The target is an anti-sigma factor antagonist from Bacillaceae.

Target sequence: MNISVKLLQESTRVKGDITGEIDAFTAPILREKLAEINVTENLYIELNLKDVSYMDSTGLGVFVGFYKSVNASNGHLELTGLSSRLKRLFDITGLGEIMDIRTASEEVKIDETV

Starting nanobody, numbered sequentially along the chain: QVQLQESGGGLVQAGGSLRLSCAASGSISSIAAIGWYRQAPGKQRELLASILSDGVTLYADSVKDRFTISRDNAKNTVYLQINSLKPEDTAVYYCNSALFRRDEDAPDYWGQGTQVTVSS

Predicted structure:
């Protein structure tokens, strides 16, 4: 009810859309849903967090744990669509230096003035 | 408020090991993450390892084979075991803590650092 996880798995790709709040109450649901992914060598996993409104340290732990599992199987995990607030949570813990994390606006930066 | 103090640095020969300690004043269980960083002269501070409040750990690729982060909640202390040290590991090592709160900015706190010097 407070979290929705939709996964579409193909042979070499998984695309997921995560919606809601990720905290101690919803984290078990997210962990179980991610565990359904059959991680194999060269699997590319994109999890879109565009509609995640809140995340705490328990939520960070789920993604870090999943990253380690994917990396151990020679897959690749990308987190996309993060708000600037969620990105700051990864930045202040230093995890953004290690994990592949992208905000919605990071594809192009435009400086129109000097 | 949280105050952090690093210890355990020093001079060590290449191939040697050290255990660095980061002692926190206050309850470490309220801290969302504690990370170990280092900064060599003229370089930017870089993350080495992080441990979250639930015990999950993450390591930079450059050190994941040689460094181990761990936590002792009873002592409010986080450790960094650094093995197989190389001269390029010479730096000031810092610990950092971050708190996550639903309705406030997440503050972070840094220690003063401990020097690690690796001789060839």

Every verdict on binding comes from a predicted interface, so structures and outcomes alike are computed, not measured.

Q: What happens when the starting nanobody takes L52F in CDR2 and A98Y, F100Y and R101Q in CDR3?

A: The variant scores below the start, which remains the incumbent. Three side chains grow and a positive charge goes, but neither design has a reliable placement on the target, so contacts cannot explain the difference.

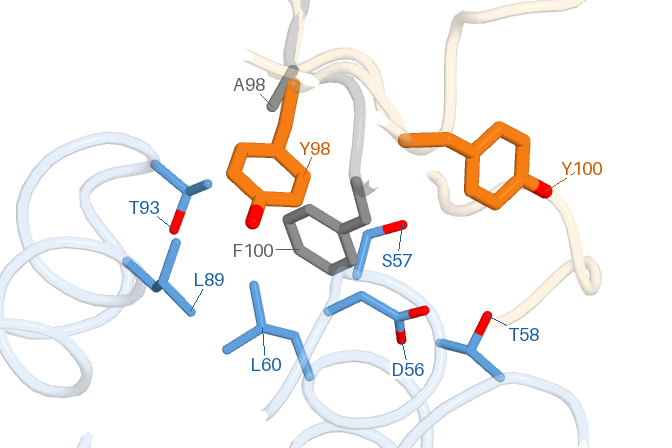
F100Y and A98Y near target Asp56, Leu60 and Thr93, with the old binder laid onto the new pose, old side chains gray, new ones orange and target residues blue. Here and below, any dashes link polar atoms that lie close in one sampled model; the text goes by what most predictions agree on, which may be fewer bonds.

Q: What about F100E alone?

A: Predicted binding is reduced. An aromatic ring in CDR3 gives way to a carboxylate, but with both poses uncertain, no particular contact can be blamed.

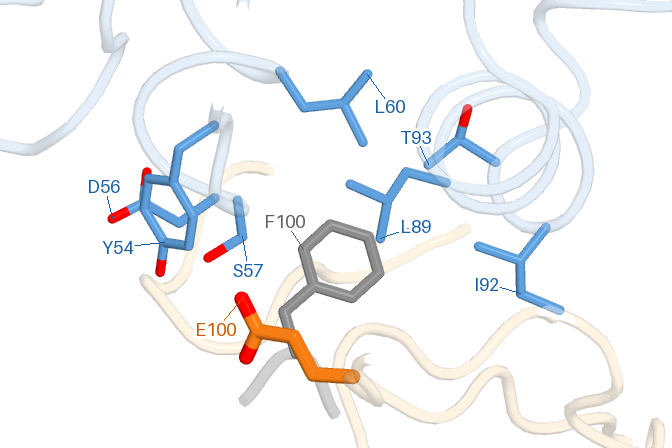
F100E with target Asp56, Leu60, Leu89 and Ile92.

Q: How does D108G, toward the end of CDR3, fare?

A: It scores above the start and becomes the incumbent. The nanobody now has a credible pose, although its Gly108 makes no lasting contact with the target. The effect is probably indirect: losing a charge and gaining backbone freedom may let the loop settle.

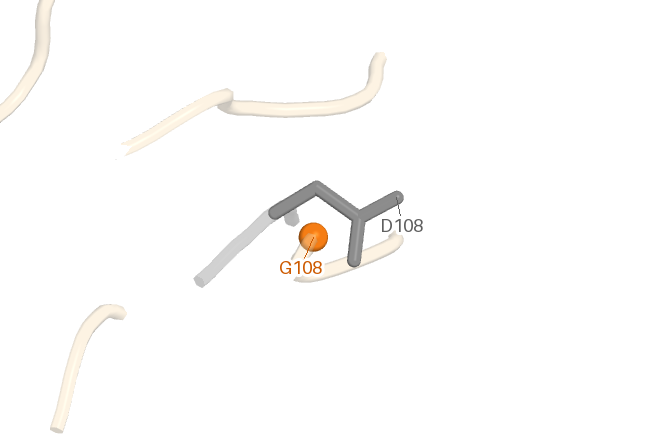
D108G, with no target residue close enough to be drawn.

Q: With Gly108 in place, what does F100E do?

A: It is expected to hurt. The incumbent's Phe100 lies against target Asp56, Ser57, Leu60, Leu89, Ile92 and Thr93, and with glutamate the pose becomes uncertain. In this setting, a charge seems a poor substitute for a ring on a largely nonpolar patch.

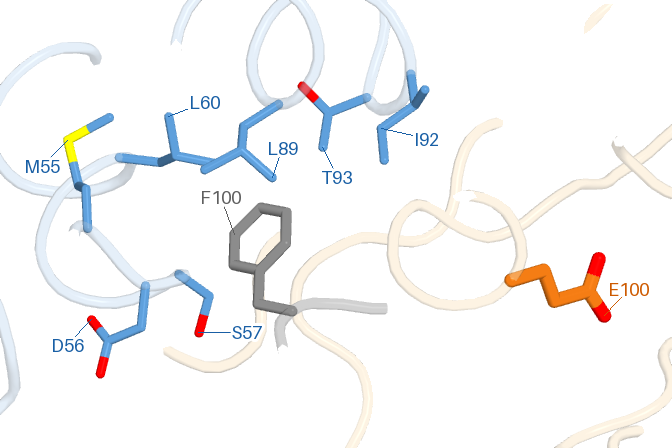
F100E laid onto the earlier pose, beside target Asp56, Leu60, Leu89 and Ile92.

Q: Suppose V56M and L58P in CDR2 join R102L and E104T in CDR3?

A: The variant scores far below the incumbent and has no dependable pose. Before the edits, binder Val56 rests on target Gly61 and Val64, and binder Leu58 on target Val64, Tyr67, Leu95 and Ile98. Binder Arg102 forms a salt bridge with target Glu21 and lies against Tyr54, while binder Glu104 only grazes target Arg85. Proline may distort the CDR2 strand, and leucine cannot keep the salt bridge, but the four effects cannot be separated.

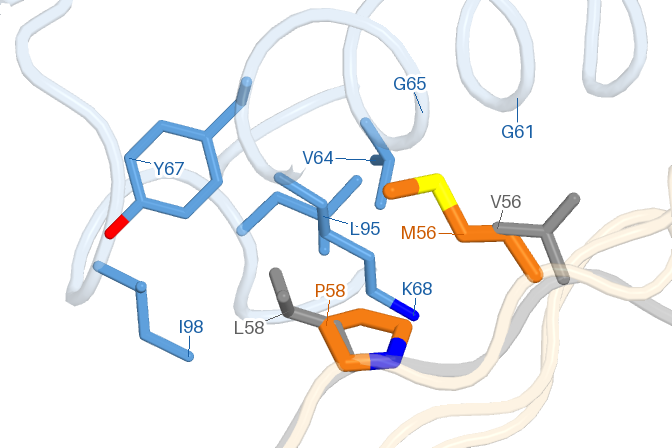
L58P and V56M laid onto the earlier pose, near target Gly61, Val64, Tyr67 and Ile98.

Q: And S53G with L58H, both in CDR2?

A: Predicted binding is reduced, and the placement turns unreliable. Glycine removes the hydroxyl of binder Ser53, a residue that hydrogen-bonds to target Ser57. Histidine brings a polar ring to the hydrophobic patch that binder Leu58 covers. Either could be responsible.

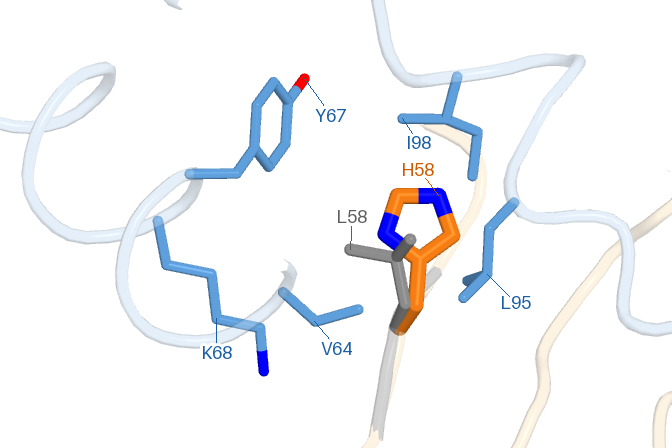
L58H laid onto the earlier pose, among target Val64, Tyr67, Leu95 and Ile98.

Q: What if S53G is paired with A106V in CDR3?

A: This variant scores below the incumbent, again without a clear pose. Binder Ala106 only brushes target Ile92, so it has little contact to lose, whereas binder Ser53 has its hydrogen bond to target Ser57 at stake.

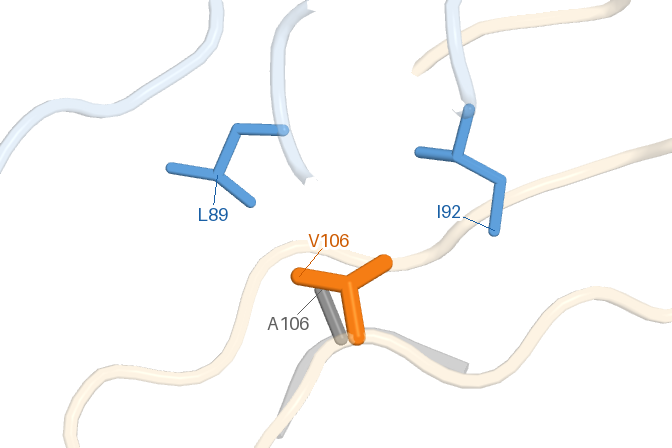
A106V with target Leu89 and Ile92.

Q: What does A106V do by itself?

A: Predicted binding is essentially unchanged, and the incumbent stays. The binder trades a faint touch on target Ile92 for one on Arg88, and its Phe100 loses contact with target Thr93. Since valine alone is tolerated, S53G is the likelier cause of the previous decline.

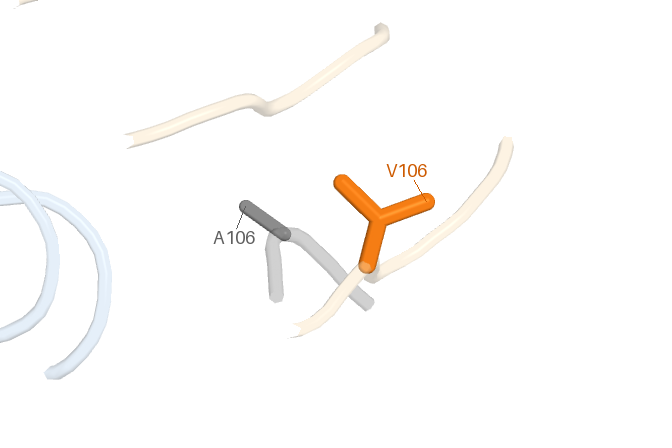
A106V, with the old binder laid onto the new pose and no target residue near enough to be drawn.

Q: How do S53D, L58M, N96P and F100Y fare together?

A: They are expected to hurt badly. No trustworthy pose remains. The edits alter the binder's hydrogen-bond partner for target Ser57 and its two broad hydrophobic contacts, at Leu58 and Phe100. Binder Asn96, at the base of CDR3, scarcely reaches target Ile92, but proline there could strain the backbone. No single edit can be blamed.

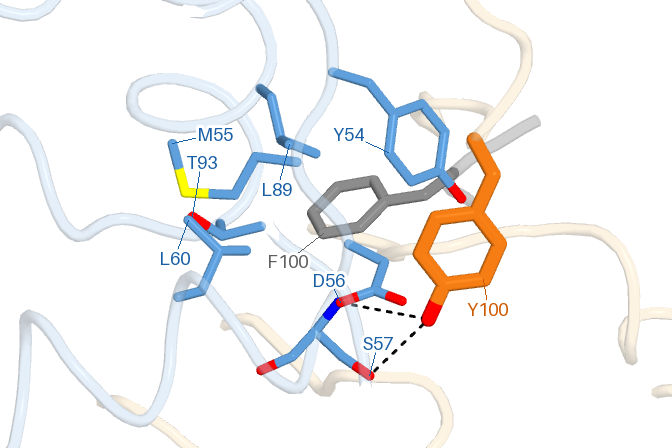
F100Y with target Asp56, Ser57, Leu60 and Leu89.

Q: What comes of L58I in CDR2 with D105Y in CDR3?

A: Predicted binding is improved, and both edits pass into the new incumbent. Binder Ile58 covers the same target residues as leucine: Val64, Tyr67, Leu95 and Ile98. Binder Asp105 had salt bridges to target Arg85 and Arg88; tyrosine instead lies against Arg85 and Leu89 and hydrogen-bonds to the backbone of target Met55.

Elsewhere, binder Leu52 gains target Val64 and binder Asp103 gains target Tyr54. Binder Ser50 loses its hydrogen bond to the target Thr93 backbone, and binder Phe100 leaves target Ser57 and Leu60. An aromatic ring may suit this site better than an exposed ion pair, though neither edit is tested alone.

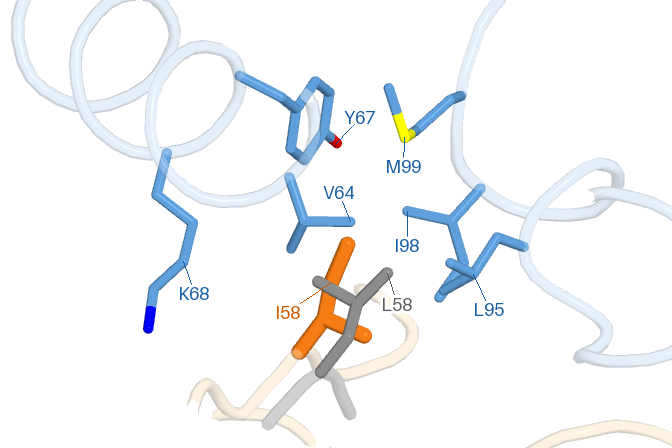
L58I among target Val64, Tyr67, Leu95 and Ile98.

Q: Now consider S30G in CDR1 with A106P in CDR3. What follows?

A: The variant scores far below the incumbent, and its pose is uncertain. Binder Ser30 has no stable contact and binder Ala106 just skims target Ile92, so lost contacts explain little. Both edits change backbone flexibility, which may alter the loops' shapes.

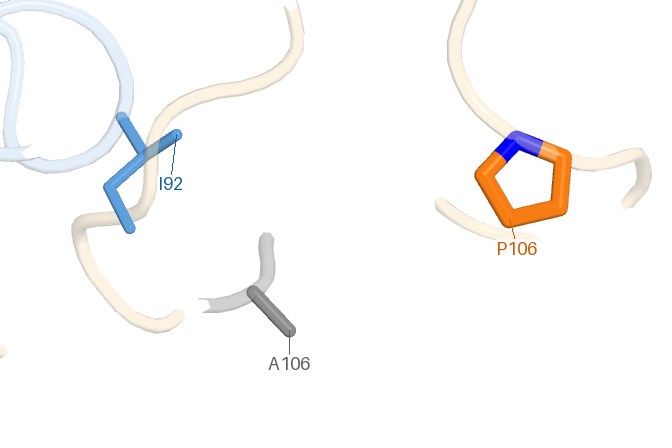
A106P laid onto the earlier pose, next to target Ile92.

Q: What if S30G and A106P come with D54G in CDR2 and F100E?

A: Predicted binding is greatly improved, and all four edits enter the incumbent. Binder Pro106 sits against target Arg85, Arg88 and Leu89, with a backbone hydrogen bond to Arg88. Binder Glu100 touches target Asp56, as the phenylalanine did. Binder Gly30 makes no steady contact, nor does Gly54, where aspartate had grazed target Gly61.

New hydrogen bonds link binder Tyr37 and Ser50 to the backbone of target Gly94 and Thr93, respectively, and the binder Arg101 backbone to target Arg85. Binder Leu52 lets go of target Val64, and binder Asp103 of target Tyr54 and Arg85. D54G, F100E or both evidently change how the other two edits are received, perhaps by letting the loops reseat.

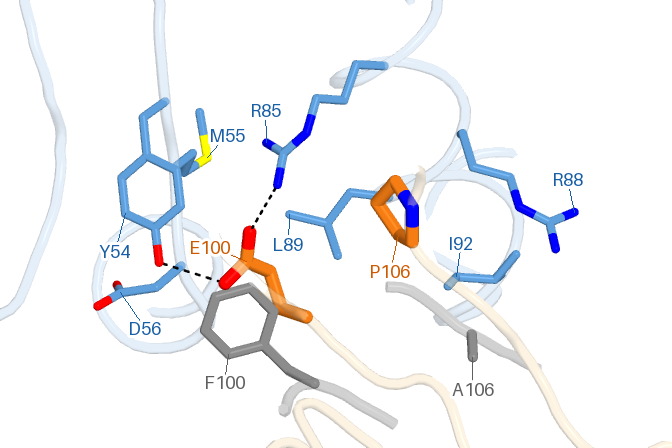
F100E and A106P with target Asp56, Arg85, Arg88 and Leu89.

Q: How does this incumbent take A98P and Y105N, both in CDR3?

A: The pair is expected to hurt severely, and the pose becomes doubtful. Binder Ala98 fits against target Ile92 and Thr93, and binder Tyr105 now lies along target Arg85 and Arg88. Proline removes a backbone NH and asparagine lacks the ring's broad surface, so either might unseat the loop.

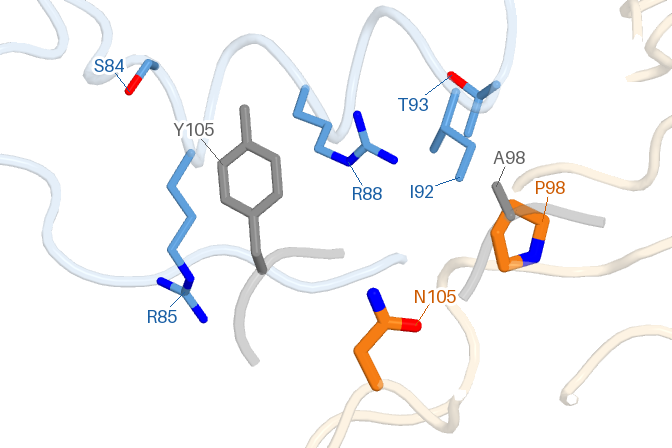
A98P and Y105N with target Arg85, Arg88, Ile92 and Thr93.

Q: What about L99V with R102W in the same loop?

A: This variant scores far below the incumbent. Binder Leu99 lightly touches target Leu89 and Ile92, and valine keeps only Ile92. Binder Trp102 spreads over target Ser53, Tyr54, Met55, Arg85 and Leu86, but gives up arginine's salt bridge to Glu21 and backbone hydrogen bond to Arg85.

The binder also loses hydrogen bonds from Tyr37 to target Gly94 and from Glu104 to target Arg85, along with Pro106's contact with that arginine. Added bulk apparently fails to repay these losses, although L99V may share the blame.

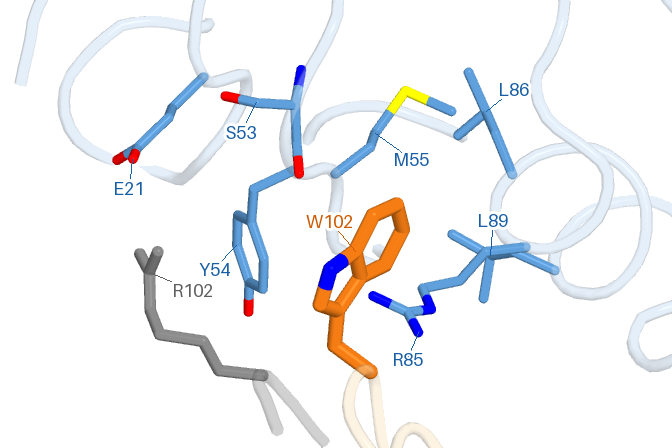
R102W with target Glu21, Tyr54, Met55 and Arg85.

Q: What does P106Q do?

A: Predicted binding is reduced. Glutamine only skims target Arg88 and Ile92, where proline sat firmly on Arg85, Arg88 and Leu89. Binder Tyr105 picks up target Met55 and Leu89, and binder Pro107 reaches target Ile92. However, binder Tyr37 loses its bond to target Gly94, and binder Arg101 and Glu104 lose their backbone bonds to target Arg85. In this incumbent, proline probably holds the loop in a shape that supports those bonds.

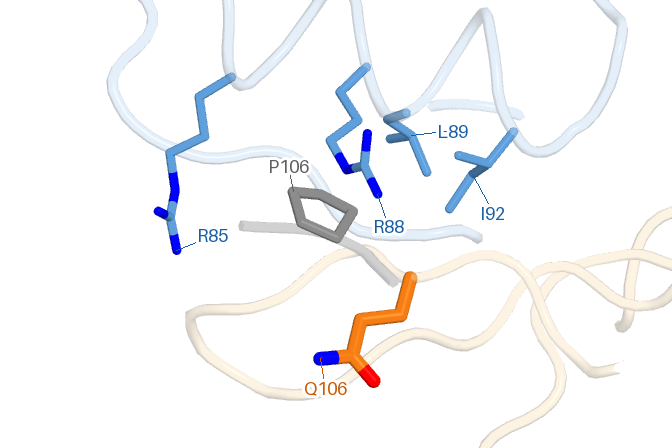
P106Q with target Arg85, Arg88, Leu89 and Ile92.

Q: And E100F, which restores the starting residue?

A: It is expected to hurt greatly. Binder Phe100 touches target Asp56, Ser57, Leu60, Leu89, Ile92 and Thr93, where glutamate contacts only Asp56. Yet binder Tyr37 loses its hydrogen bond to target Gly94, and binder Pro106 leaves target Arg85. Glutamate's own contact, one acid beside another, does not explain its advantage. Since F100E hurt in earlier backgrounds, the ring may suit the earlier loop arrangement while displacing this one.

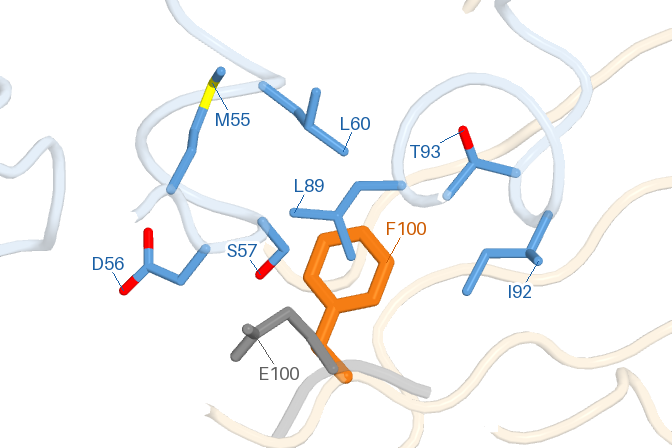
E100F with target Asp56, Leu60, Leu89 and Ile92.

Q: How do N96D and Y105R fare in CDR3?

A: Predicted binding is sharply reduced, with no convincing pose. Aspartate adds a charge where binder Asn96 just brushes target Ile92. Arginine replaces the binder ring lying on target Arg85 and Arg88, so repulsion is plausible, though that edit is not isolated.

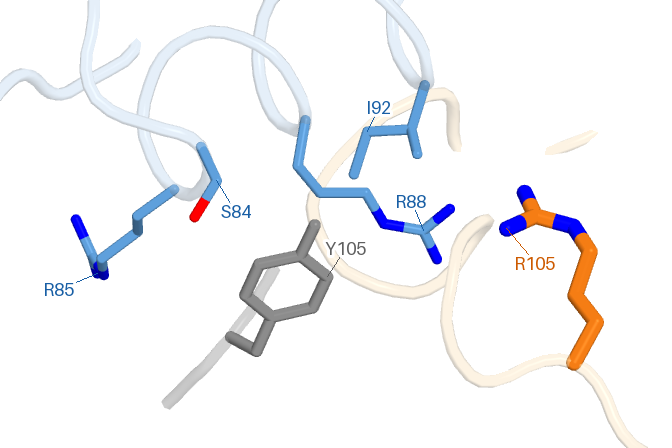
Y105R laid onto the earlier pose, near target Arg85 and Arg88.

The best design overall carries S30G, D54G, L58I, F100E, D105Y, A106P and D108G. It scores far above the start and has a confidently predicted interface.

Its sequence: QVQLQESGGGLVQAGGSLRLSCAASGSISGIAAIGWYRQAPGKQRELLASILSGGVTIYADSVKDRFTISRDNAKNTVYLQINSLKPEDTAVYYCNSALERRDEYPPGYWGQGTQVTVSS

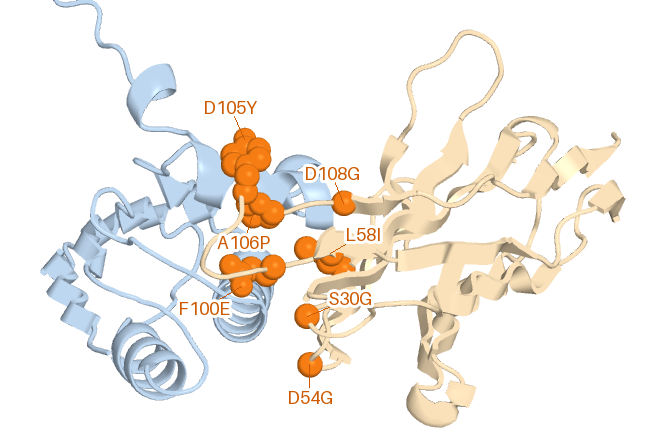
The final complex, with the target pale blue, the binder pale orange and side chains that differ from the start as orange spheres.

Against this target, the predictions favor an aliphatic side chain such as Ile58 on the helical patch of target Val64, Tyr67, Leu95 and Ile98, supported by binder Leu47, Leu52 and Val56. They favor a small residue, Ala98, against target Ile92 and Thr93. The polar anchors are binder Ser53 to target Ser57, binder Arg102 to target Glu21, and the hydroxyls of binder Tyr37 and Ser50 to the target backbone at Gly94 and Thr93.

At target Arg85 and Arg88, the favored arrangement is the rings of binder Tyr105 and Pro106 plus hydrogen bonds from the CDR3 backbone. Glycine at binder position 108 appears to help indirectly. Binder Pro106 and Glu100 are favored in the final setting, but each appears in lower-scoring variants of earlier designs, so they are best kept with their companion edits.

The predictions discourage removing Ser53 from the binder, or restoring its Phe100 once the loop has this shape. Less certainly, because the edits come in groups, they discourage proline at binder positions 58, 96 and 98, nonpolar replacements for Arg102, and asparagine or arginine at 105. A side chain that touches more of the target is not favored when it comes at the cost of the surrounding hydrogen bonds.